# Reading a nanobody interface, swap by swap

Target, FeS cluster biogenesis domain-containing protein: MSVNISDFAAKQIAKILAGQPGKIALRISVEGGGCSGFSYKYDLVSENKEDDFIIKKDGAVVFIDSISLPFMEGAEIDFVDDLMGQSFQIHNPNARSSCGCGVSFSI

Starting nanobody, the first baseline, numbered sequentially along its chain: QVQLQESGGGLVQAGGSLRLSCAASGTVSDINSDGWYRQAPGKQREWVAGIYSSGTTRYADFVKGRFTISRDNAKNTVFLQMNSLKPEDTAVYYCNRAYFSGGEPYAPWGKGTQVTVSS

Here is the predicted structure of the unmutated complex.
Amino acid sequence: MSVNISDFAAKQIAKILAGQPGKIALRISVEGGGCSGFSYKYDLVSENKEDDFIIKKDGAVVFIDSISLPFMEGAEIDFVDDLMGQSFQIHNPNARSSCGCGVSFSI
Amino acid sequence: QVQLQESGGGLVQAGGSLRLSCAASGTVSDINSDGWYRQAPGKQREWVAGIYSSGTTRYADFVKGRFTISRDNAKNTVFLQMNSLKPEDTAVYYCNRAYFSGGEPYAPWGKGTQVTVSS
């Protein structure tokens, strides 16, 4: 599998989508910036694009666009729910040595 | 700005070998990775192998040591050596170069080359 979703992340994505009528998937995109050279953007969307890579797991649906997919090969999408809050965490083997997180957020 | 052209596909008997080439036009300095993907009819594109700026190589589990990705920087070309081919390897193979320019990500795709493995 090119990109994996953890069991916990799949459960959370499915829960988020169930609470958002008309949204069919979570779109994950890469953007420039961040200490790994890029950062991730998350959007709930109502339709796919022609060249989307689609991941379905345990009721979760994720779209990754054709520009973003090559930057995410071998990555695992995880979800963290701790005292700092709730966030997606992406473990990406393509990321350079990071500022300690392995994933950067810039927006 | 970078354009890619795959070559080396064709018809081969099961157990045979093919070597795919991906020639890039245009030069960029901040390459993240080069990759090979494949797409069989009715399926979505799946990752096969990648070579990263570090020189590290990675392979999908189904490769099982049969394929080798390599890069010749002088020729701006990426290769996929495919050995022990099986009928299930039949697909259009695409290459991709993921890079940054002006701080923005780009990931152009080639037009693909057909690989057909007969039993």
């Amino acid at each position: 599998m090119s990109v994996n979703i953890s069991d916990f992340a799949a459960k959370q994505i499915a829960k988020i989508l169930a609470g958002q009528p008309g949204k069919i998937a979570l779109r994950i995109s890469v953007e420039g910036g961040g200490c790994s050279g890029f950062s991730y953007k998350y959007d709930l969307v109502s339709e796919n694009k022609e060249d989307d890579f689609i991941i379905k797991k345990d009721g979760a649906v994720v779209f990754i666009d054709s520009i973003s997919l090559p930057f995410m090969e071998g990555a695992e999408i995880d979800f963290v729910d701790d005292l700092m809050g709730q966030s997606f965490q992406i473990h990406n083997p393509n990321a350079r040595s990071s500022c300690g997180c392995g994933v950067s957020f810039s927006i | 700005q970078v354009q890619l052209q795959e070559s080396g596909g064709g018809l081969v008997q099961a157990g045979g070998s093919l070597r795919l080439s991906c020639a890039a036009s245009g030069t960029v300095s901040d390459i993240n990775s080069d990759g090979w993907y494949r797409q069989a009819p009715g399926k979505q594109r799946e990752w096969v192998a990648g070579i990263y700026s570090s020189g590290t190589t990675r392979y999908a589990d189904f490769v099982k040591g049969r394929f080798t990705i390599s890069r010749d920087n002088a020729k701006n070309t990426v290769f996929l050596q495919m050995n022990s081919l099986k009928p299930e390897d039949t697909a259009v193979y695409y290459c991709n170069r993921a890079y940054f320019s002006g701080g923005e990500p780009y990931a152009p795709w080639g037009k693909g080359t057909q690989v057909t493995v007969s039993s």

Each effect reported here rests on how a structure prediction model scores the interface, so structures and outcomes alike are computed, not measured.

## CDR1, CDR2 and CDR3 around target P70, F71 and N94

Predict the consequence of S33N plus Y106E for target engagement. In the baseline, binder S33 (CDR1) only grazes target P70, and binder Y106 (CDR3) only grazes target F71.

Prediction: probably stronger engagement, by a plain margin. N33 now forms an H-bond to the backbone of P70, while E106 still makes only slight contact with F71. Asparagine's longer polar side chain may explain the new bond, though the swaps came together. Both join the baseline.

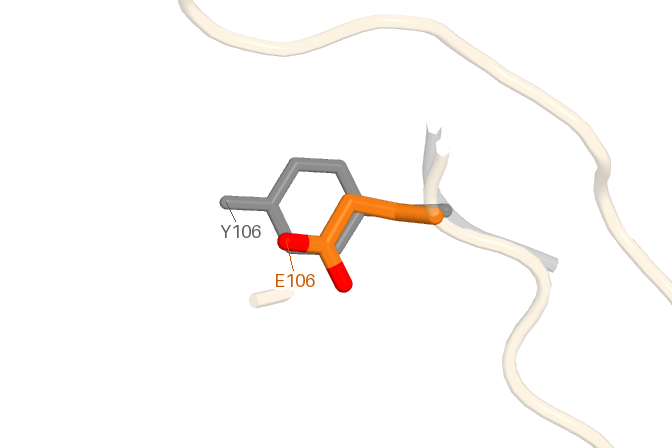
Close-up of Y106E, old side chain gray and new one orange; no target residue (blue in these views) is close enough to be drawn. These views use one predicted model apiece and draw its polar contacts as dashes; the text follows the consensus of the predictions, so the two can differ.

Claim: the mutant with R58H and F100S is predicted to be a better binder than the baseline. Agree or disagree? Binder R58 (CDR2) lies lightly against target P93 and N94; binder F100 (CDR3) packs on target G32, F38 and F71.

Prediction: disagree; it is expected to bind far worse. The model no longer places the binder with confidence, so no new contacts can be read. One likely factor is that serine is too small and polar to replace phenylalanine's greasy surface. The baseline stands.

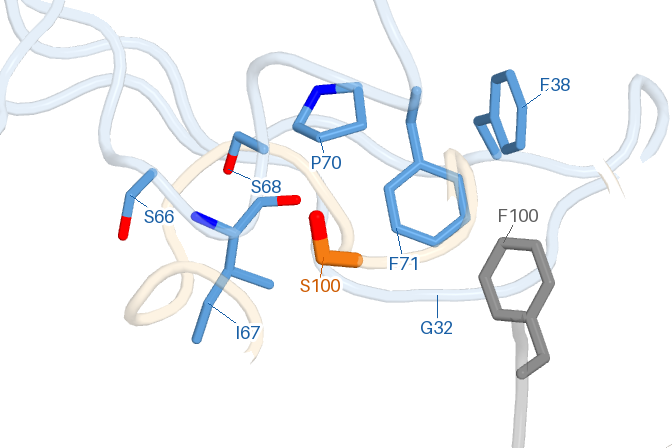
Close-up of F100S laid onto the earlier design's pose, near target G32, F38 and F71.

True or false: the mutant with A98D and P105L is predicted to bind the target less tightly than the baseline does. Both residues are in CDR3: A98 packs on target F71, and P105 packs on target V30, E31, I67 and F71.

Prediction: true, and much less tightly. Confidence in the docked arrangement is lost, leaving no contacts to compare. Aspartate probably puts a charge where hydrophobic F71 had a small, nonpolar neighbor. Neither swap is kept, and their separate effects are unknown.

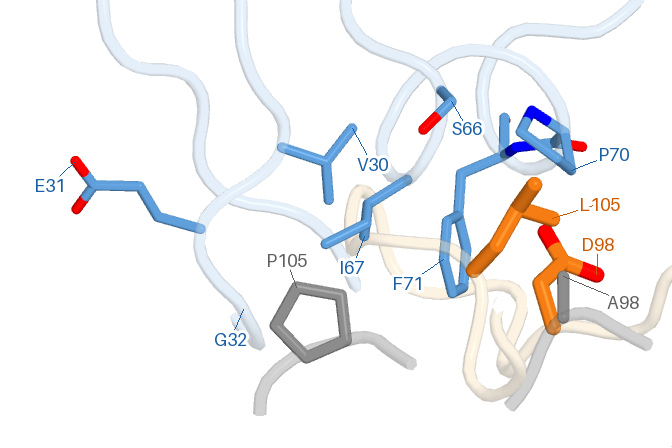
Close-up of P105L and A98D laid onto the earlier design's pose, near target V30, E31, I67 and F71.

Sort N33F plus Y52D into one of three bins: stronger binder, weaker binder, or no change. N33 makes its H-bond to the backbone of target P70; binder Y52 (CDR2) both H-bonds to and packs on target N94.

Prediction: weaker binder, by a large margin. The model finds no reliable placement for this mutant. Phenylalanine's side chain cannot form the H-bond that asparagine made, which may contribute. N33 and Y52 remain.

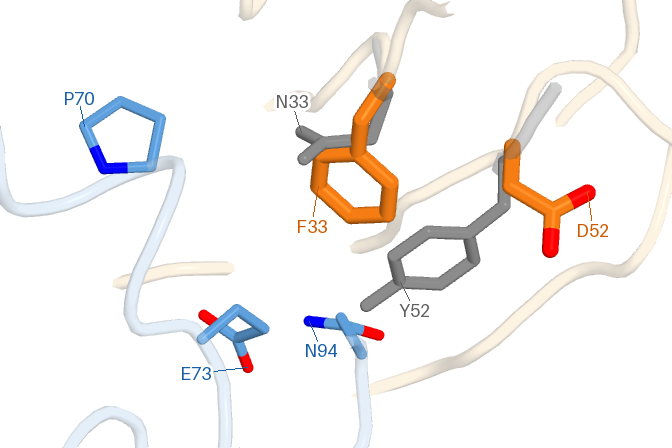
Close-up of Y52D and N33F laid onto the earlier design's pose, near target P70, E73 and N94.

## CDR1 position 32, CDR2 position 52 and the middle of CDR3

Predict the consequence of N32Y plus E104K for target engagement. Binder N32 (CDR1) packs on target F71, and binder E104 (CDR3) has a marginal contact with target E31.

Prediction: probably stronger engagement, a plain gain. Y32 packs on F38 as well as F71 and adds an H-bond to the backbone of N94, whereas K104 has no steady target contact. Elsewhere, binder Y37 gains packing on target L69 and F100 loses G32. Tyrosine's large aromatic ring and hydroxyl plausibly account for the new contacts at position 32. Both swaps are carried forward.

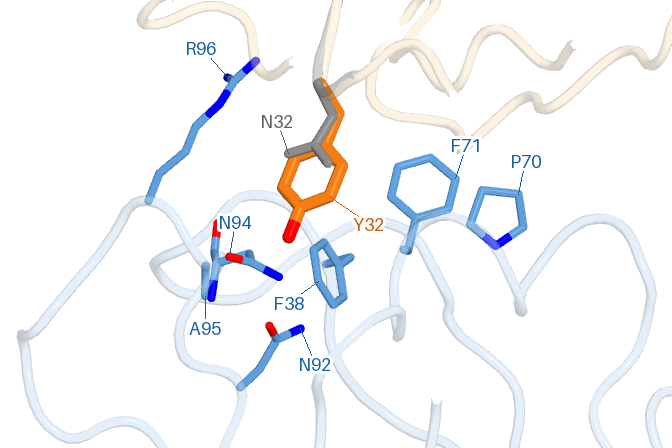
Close-up of N32Y, near target F38, F71, N94 and A95.

Claim: the mutant with Y52F and E106S is predicted to be a better binder than the baseline. Agree or disagree? Y52 H-bonds to and packs on target N94; E106 touches F71 only lightly.

Prediction: disagree; it is expected to bind worse. F52 packs on F71 and N94 but, without tyrosine's hydroxyl, cannot keep the H-bond. S106 makes slight contact with I67. The whole pose also shifts: binder I31 and N33 gain packing, while Y32, Y37 and Q44 lose some. The baseline is unchanged.

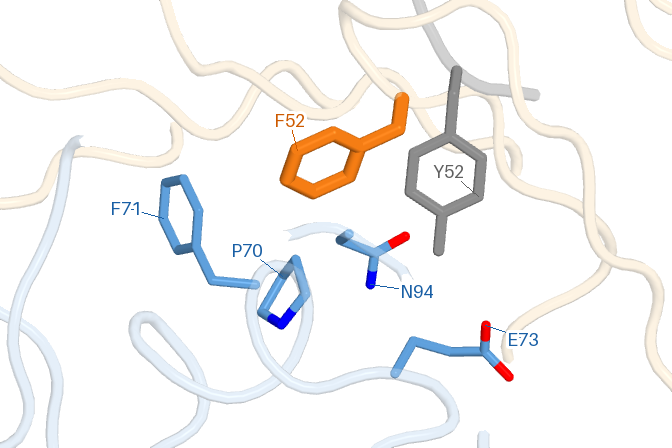
Close-up of Y52F, near target F71, E73 and N94.

True or false: the mutant with N96T and F100L is predicted to bind the target less tightly than the baseline does. Both positions are in CDR3: N96 packs on target P70, and F100 on target G37, F38 and F71.

Prediction: false; it is expected to bind more tightly, by a plain margin. T96 still packs on P70, and L100 keeps G37 and F71 but gives up F38. These contacts do not explain the gain, though leucine does preserve a hydrophobic side chain at position 100. T96 and L100 enter the baseline together.

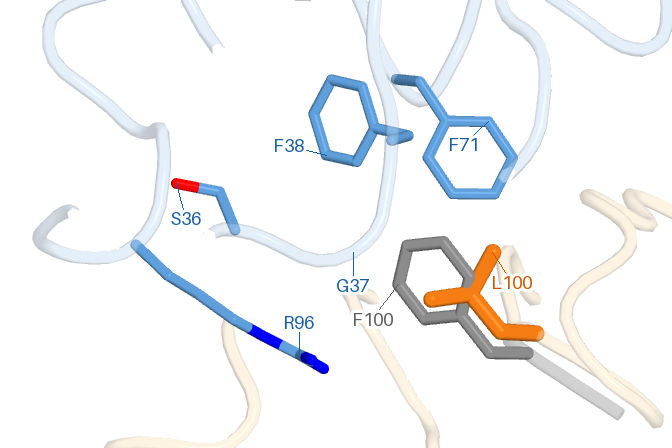
Close-up of F100L, near target G37, F38 and F71.

## CDR3 positions 98 and 106, with their CDR1 neighbors

Sort A98Q plus E106W into one of three bins: stronger binder, weaker binder, or no change. A98 packs on target F71; E106 lies loosely near target I67 and F71.

Prediction: weaker binder, by a large margin. Q98 actually gains an H-bond to the backbone of P70 and packs on P70 and F71, while W106 still makes only slight contact. Meanwhile N33 loses its H-bond to P70, W47 its packing on S2, and L100 its packing on G37. The added bulk may disturb these neighbors. A98 and E106 stay.

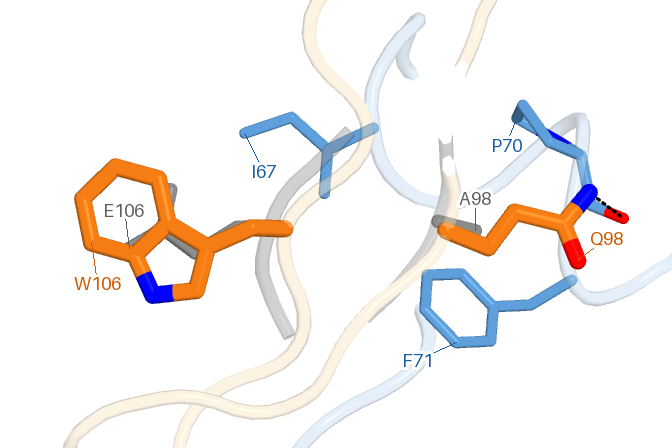
Close-up of A98Q and E106W, near target I67, P70 and F71.

Predict the consequence of N33M plus A98F for target engagement. N33 H-bonds to the backbone of target P70, and A98 packs on target F71.

Prediction: probably much weaker engagement. The modelled binding arrangement becomes unreliable, so neither new side chain has a trustworthy contact. Methionine cannot replace asparagine's H-bond, a possible part of the loss. Both swaps are dropped.

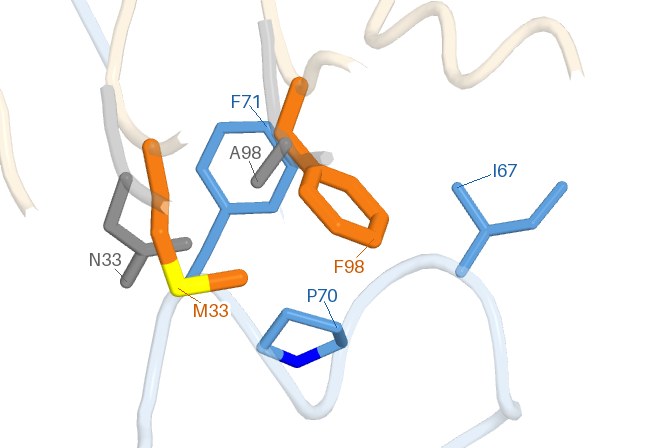
Close-up of A98F and N33M, near target I67, P70 and F71.

Claim: the mutant with Y32A and E106G is predicted to be a better binder than the baseline. Agree or disagree? Y32 packs on target F38, F71 and A95 and H-bonds to the backbone of N94; E106 has only light contact with I67 and F71.

Prediction: disagree; it is expected to bind far worse, with no dependable pose. Alanine has neither the ring nor the hydroxyl behind Y32's contacts, a likely reason for at least part of the drop. The baseline keeps Y32 and E106.

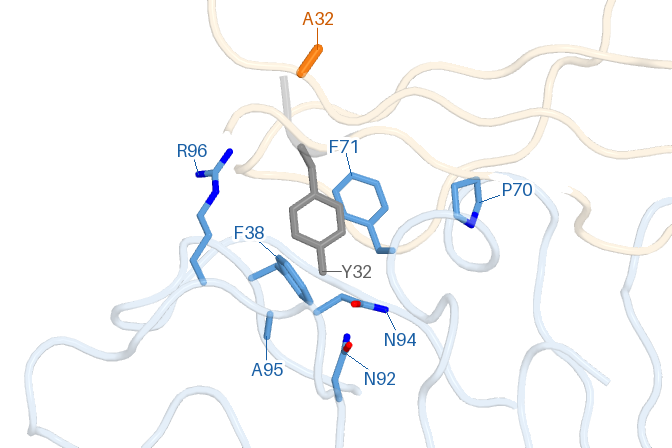
Close-up of Y32A laid onto the earlier design's pose, near target F38, F71, N94 and A95.

## CDR2 at target N94, with CDR3 positions 96 and 105

True or false: the mutant with R58N and P105Q is predicted to bind the target less tightly than the baseline does. R58 now H-bonds to target N94; P105 packs on target V30, E31, G32 and F71.

Prediction: true, and much less tightly. N58 merely brushes G74. Q105 packs on V30, E31 and F71 and gains H-bonds to the backbone of V30 and G32. Y32, N33 and Y52 also pick up H-bonds, but Y52 loses its bond to N94, T96 its packing on P70, and L100 its packing on G37. Asparagine's shorter side chain may fail to replace arginine's reach to N94, but the mixed contacts do not settle the cause. Neither swap is adopted.

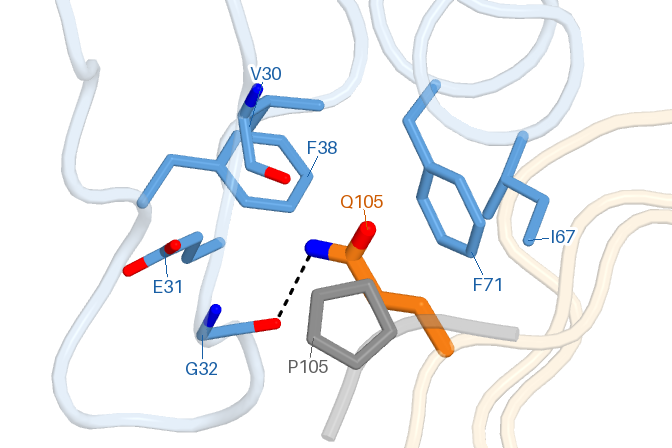
Close-up of P105Q, near target V30, E31, G32 and F71.

Sort R58H plus T96I into one of three bins: stronger binder, weaker binder, or no change. R58 H-bonds to target N94, and T96 packs on target P70.

Prediction: weaker binder, by a plain margin. H58 has only a faint contact with N94; I96 still packs on P70, and binder R45 gains packing on target D51. The lost H-bond at N94 is a plausible contributor, since histidine is smaller than arginine. R58 and T96 are retained.

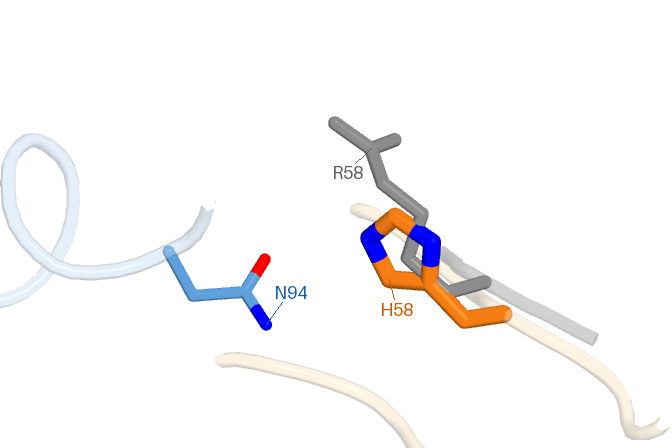
Close-up of R58H, near target N94.

Predict the consequence of Y52F plus T96V for target engagement. Y52 H-bonds to and packs on target N94; T96 packs on target P70.

Prediction: probably much weaker engagement. F52 still packs on N94 without the H-bond, and V96 still packs on P70. Y32 loses its packing on F38 and F71, and N33 its H-bond to P70. Phenylalanine's missing hydroxyl explains the lost bond at N94, but perhaps not the whole decline. The baseline holds.

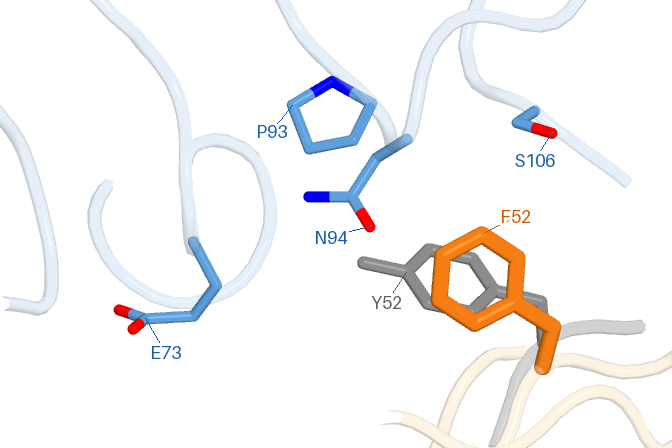
Close-up of Y52F, near target E73, P93 and N94.

Claim: the mutant with Y52H and R58K is predicted to be a better binder than the baseline. Agree or disagree? Y52 and R58 both H-bond to target N94, and Y52 packs on it too.

Prediction: disagree; it is expected to bind far worse. No trustworthy placement emerges. Lysine preserves arginine's positive charge, so charge alone is apparently not enough to rescue this pair. Y52 and R58 remain in place.

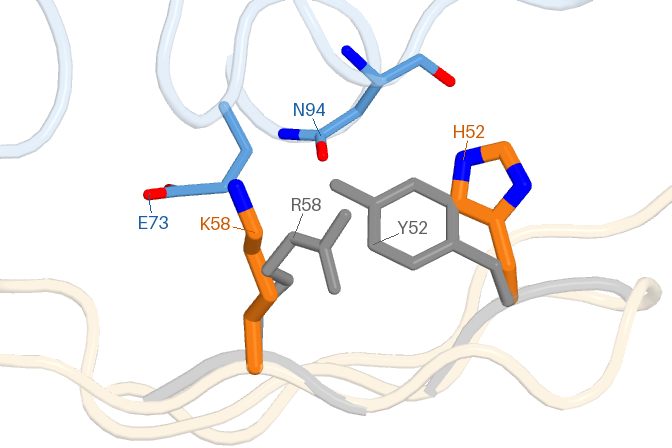
Close-up of Y52H and R58K laid onto the earlier design's pose, near target E73 and N94.

## CDR1 near target R96 and F71

True or false: the mutant with D30S and S53R is predicted to bind the target less tightly than the baseline does. Binder D30 (CDR1) forms a salt bridge with target R96, which binder S53 (CDR2) touches only slightly.

Prediction: true, it is expected to bind less tightly, by a plain margin. Neither S30 nor R53 has a steady target contact. Serine carries no charge to pair with R96, a likely contributor. D30 and S53 stay.

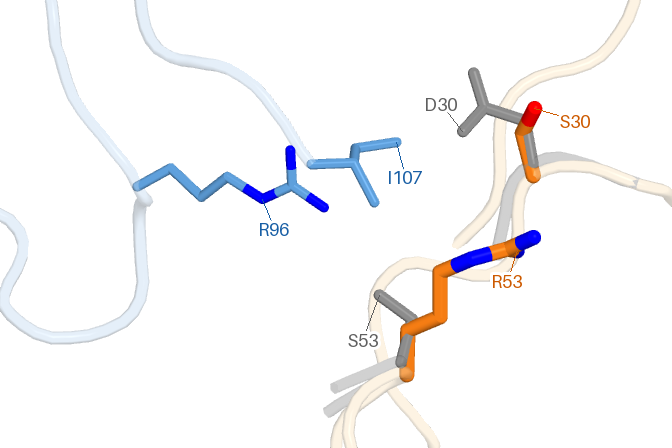
Close-up of D30S and S53R, near target R96 and I107.

Sort Y32N plus R58L into one of three bins: stronger binder, weaker binder, or no change. Y32 packs on target F38, F71 and A95 and H-bonds to the backbone of N94; R58 H-bonds to N94's side chain.

Prediction: weaker binder, by a plain margin. N32 packs only on F71, and L58 barely meets N94. Binder W47 gains an H-bond to E73 and A98 gains packing on P70, without offsetting the predicted loss. Asparagine's smaller, nonaromatic side chain probably cannot cover tyrosine's surface. Neither swap is carried forward.

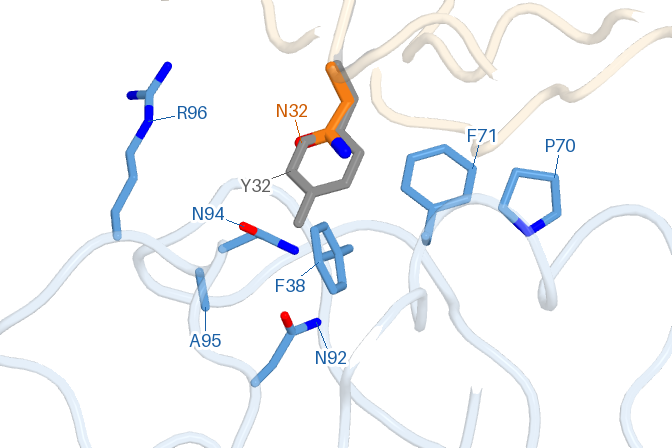
Close-up of Y32N, near target F38, F71, N94 and A95.

Predict the consequence of D30E plus Y32L for target engagement. D30 has its salt bridge with target R96; Y32 has its packing on F38, F71 and A95 and its H-bond to the backbone of N94.

Prediction: probably much weaker engagement. E30 has no steady contact, and L32 packs only on F38 and F71. N33 gains an H-bond to N94, Y52 packing on P93, and A98 packing on P70, but Y52 and R58 lose their H-bonds to N94. Leucine is hydrophobic yet cannot supply tyrosine's H-bond, a likely part of the loss. The baseline is kept.

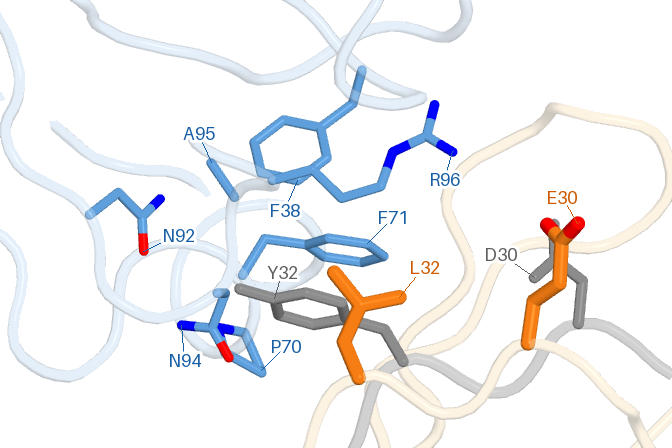
Close-up of Y32L and D30E, near target F38, F71, N94 and R96.

The overall best is therefore the baseline carrying S33N, Y106E, N32Y, E104K, N96T and F100L, predicted to bind far better than the starting nanobody: QVQLQESGGGLVQAGGSLRLSCAASGTVSDIYNDGWYRQAPGKQREWVAGIYSSGTTRYADFVKGRFTISRDNAKNTVFLQMNSLKPEDTAVYYCTRAYLSGGKPEAPWGKGTQVTVSS

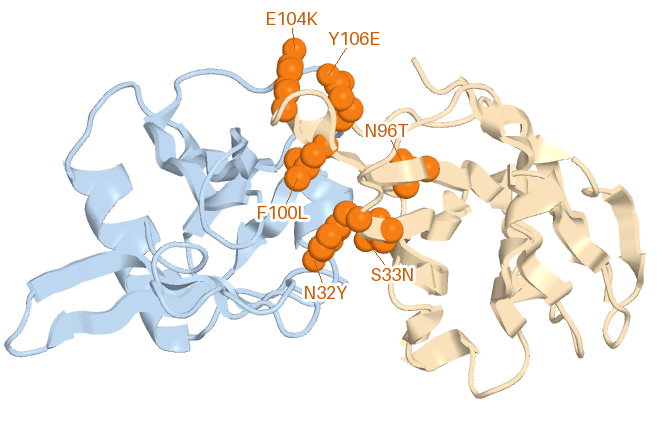
The whole final complex, target pale blue and binder pale orange, with side chains that differ from the start as orange spheres.

## What this target wants from a binder

The predictions favor an aromatic residue with a hydroxyl at binder position 32: tyrosine meets target F38, F71 and A95 and bonds to the N94 backbone. Asparagine, alanine and leucine there all appear in weaker mutants, always beside a second swap. At position 33, asparagine suits the P70 backbone; phenylalanine and methionine accompany large predicted losses.

Around target N94, the predictions favor keeping Y52 and R58, both able to H-bond. At position 30, aspartate pairs with R96; even glutamate, with the same charge, loses that contact.

In CDR3, small A98 is the safest choice against F71: aspartate, glutamine and phenylalanine all coincide with large losses. Position 100 appears to need a hydrophobic side chain, with leucine or phenylalanine more promising than serine. P105 covers V30, E31, G32 and F71, and neither leucine nor glutamine proves a good substitute in its pair. Threonine at 96 belongs to a gaining pair, while isoleucine and valine keep its P70 contact in losing ones, so packing there is not a sufficient guide.

Position 106 touches the target only lightly, and its own effect is unresolved. Because every mutant combines two swaps, these remain working preferences, not isolated effects. An extra contact is no guarantee either: several weaker mutants gain H-bonds while losing established contacts elsewhere.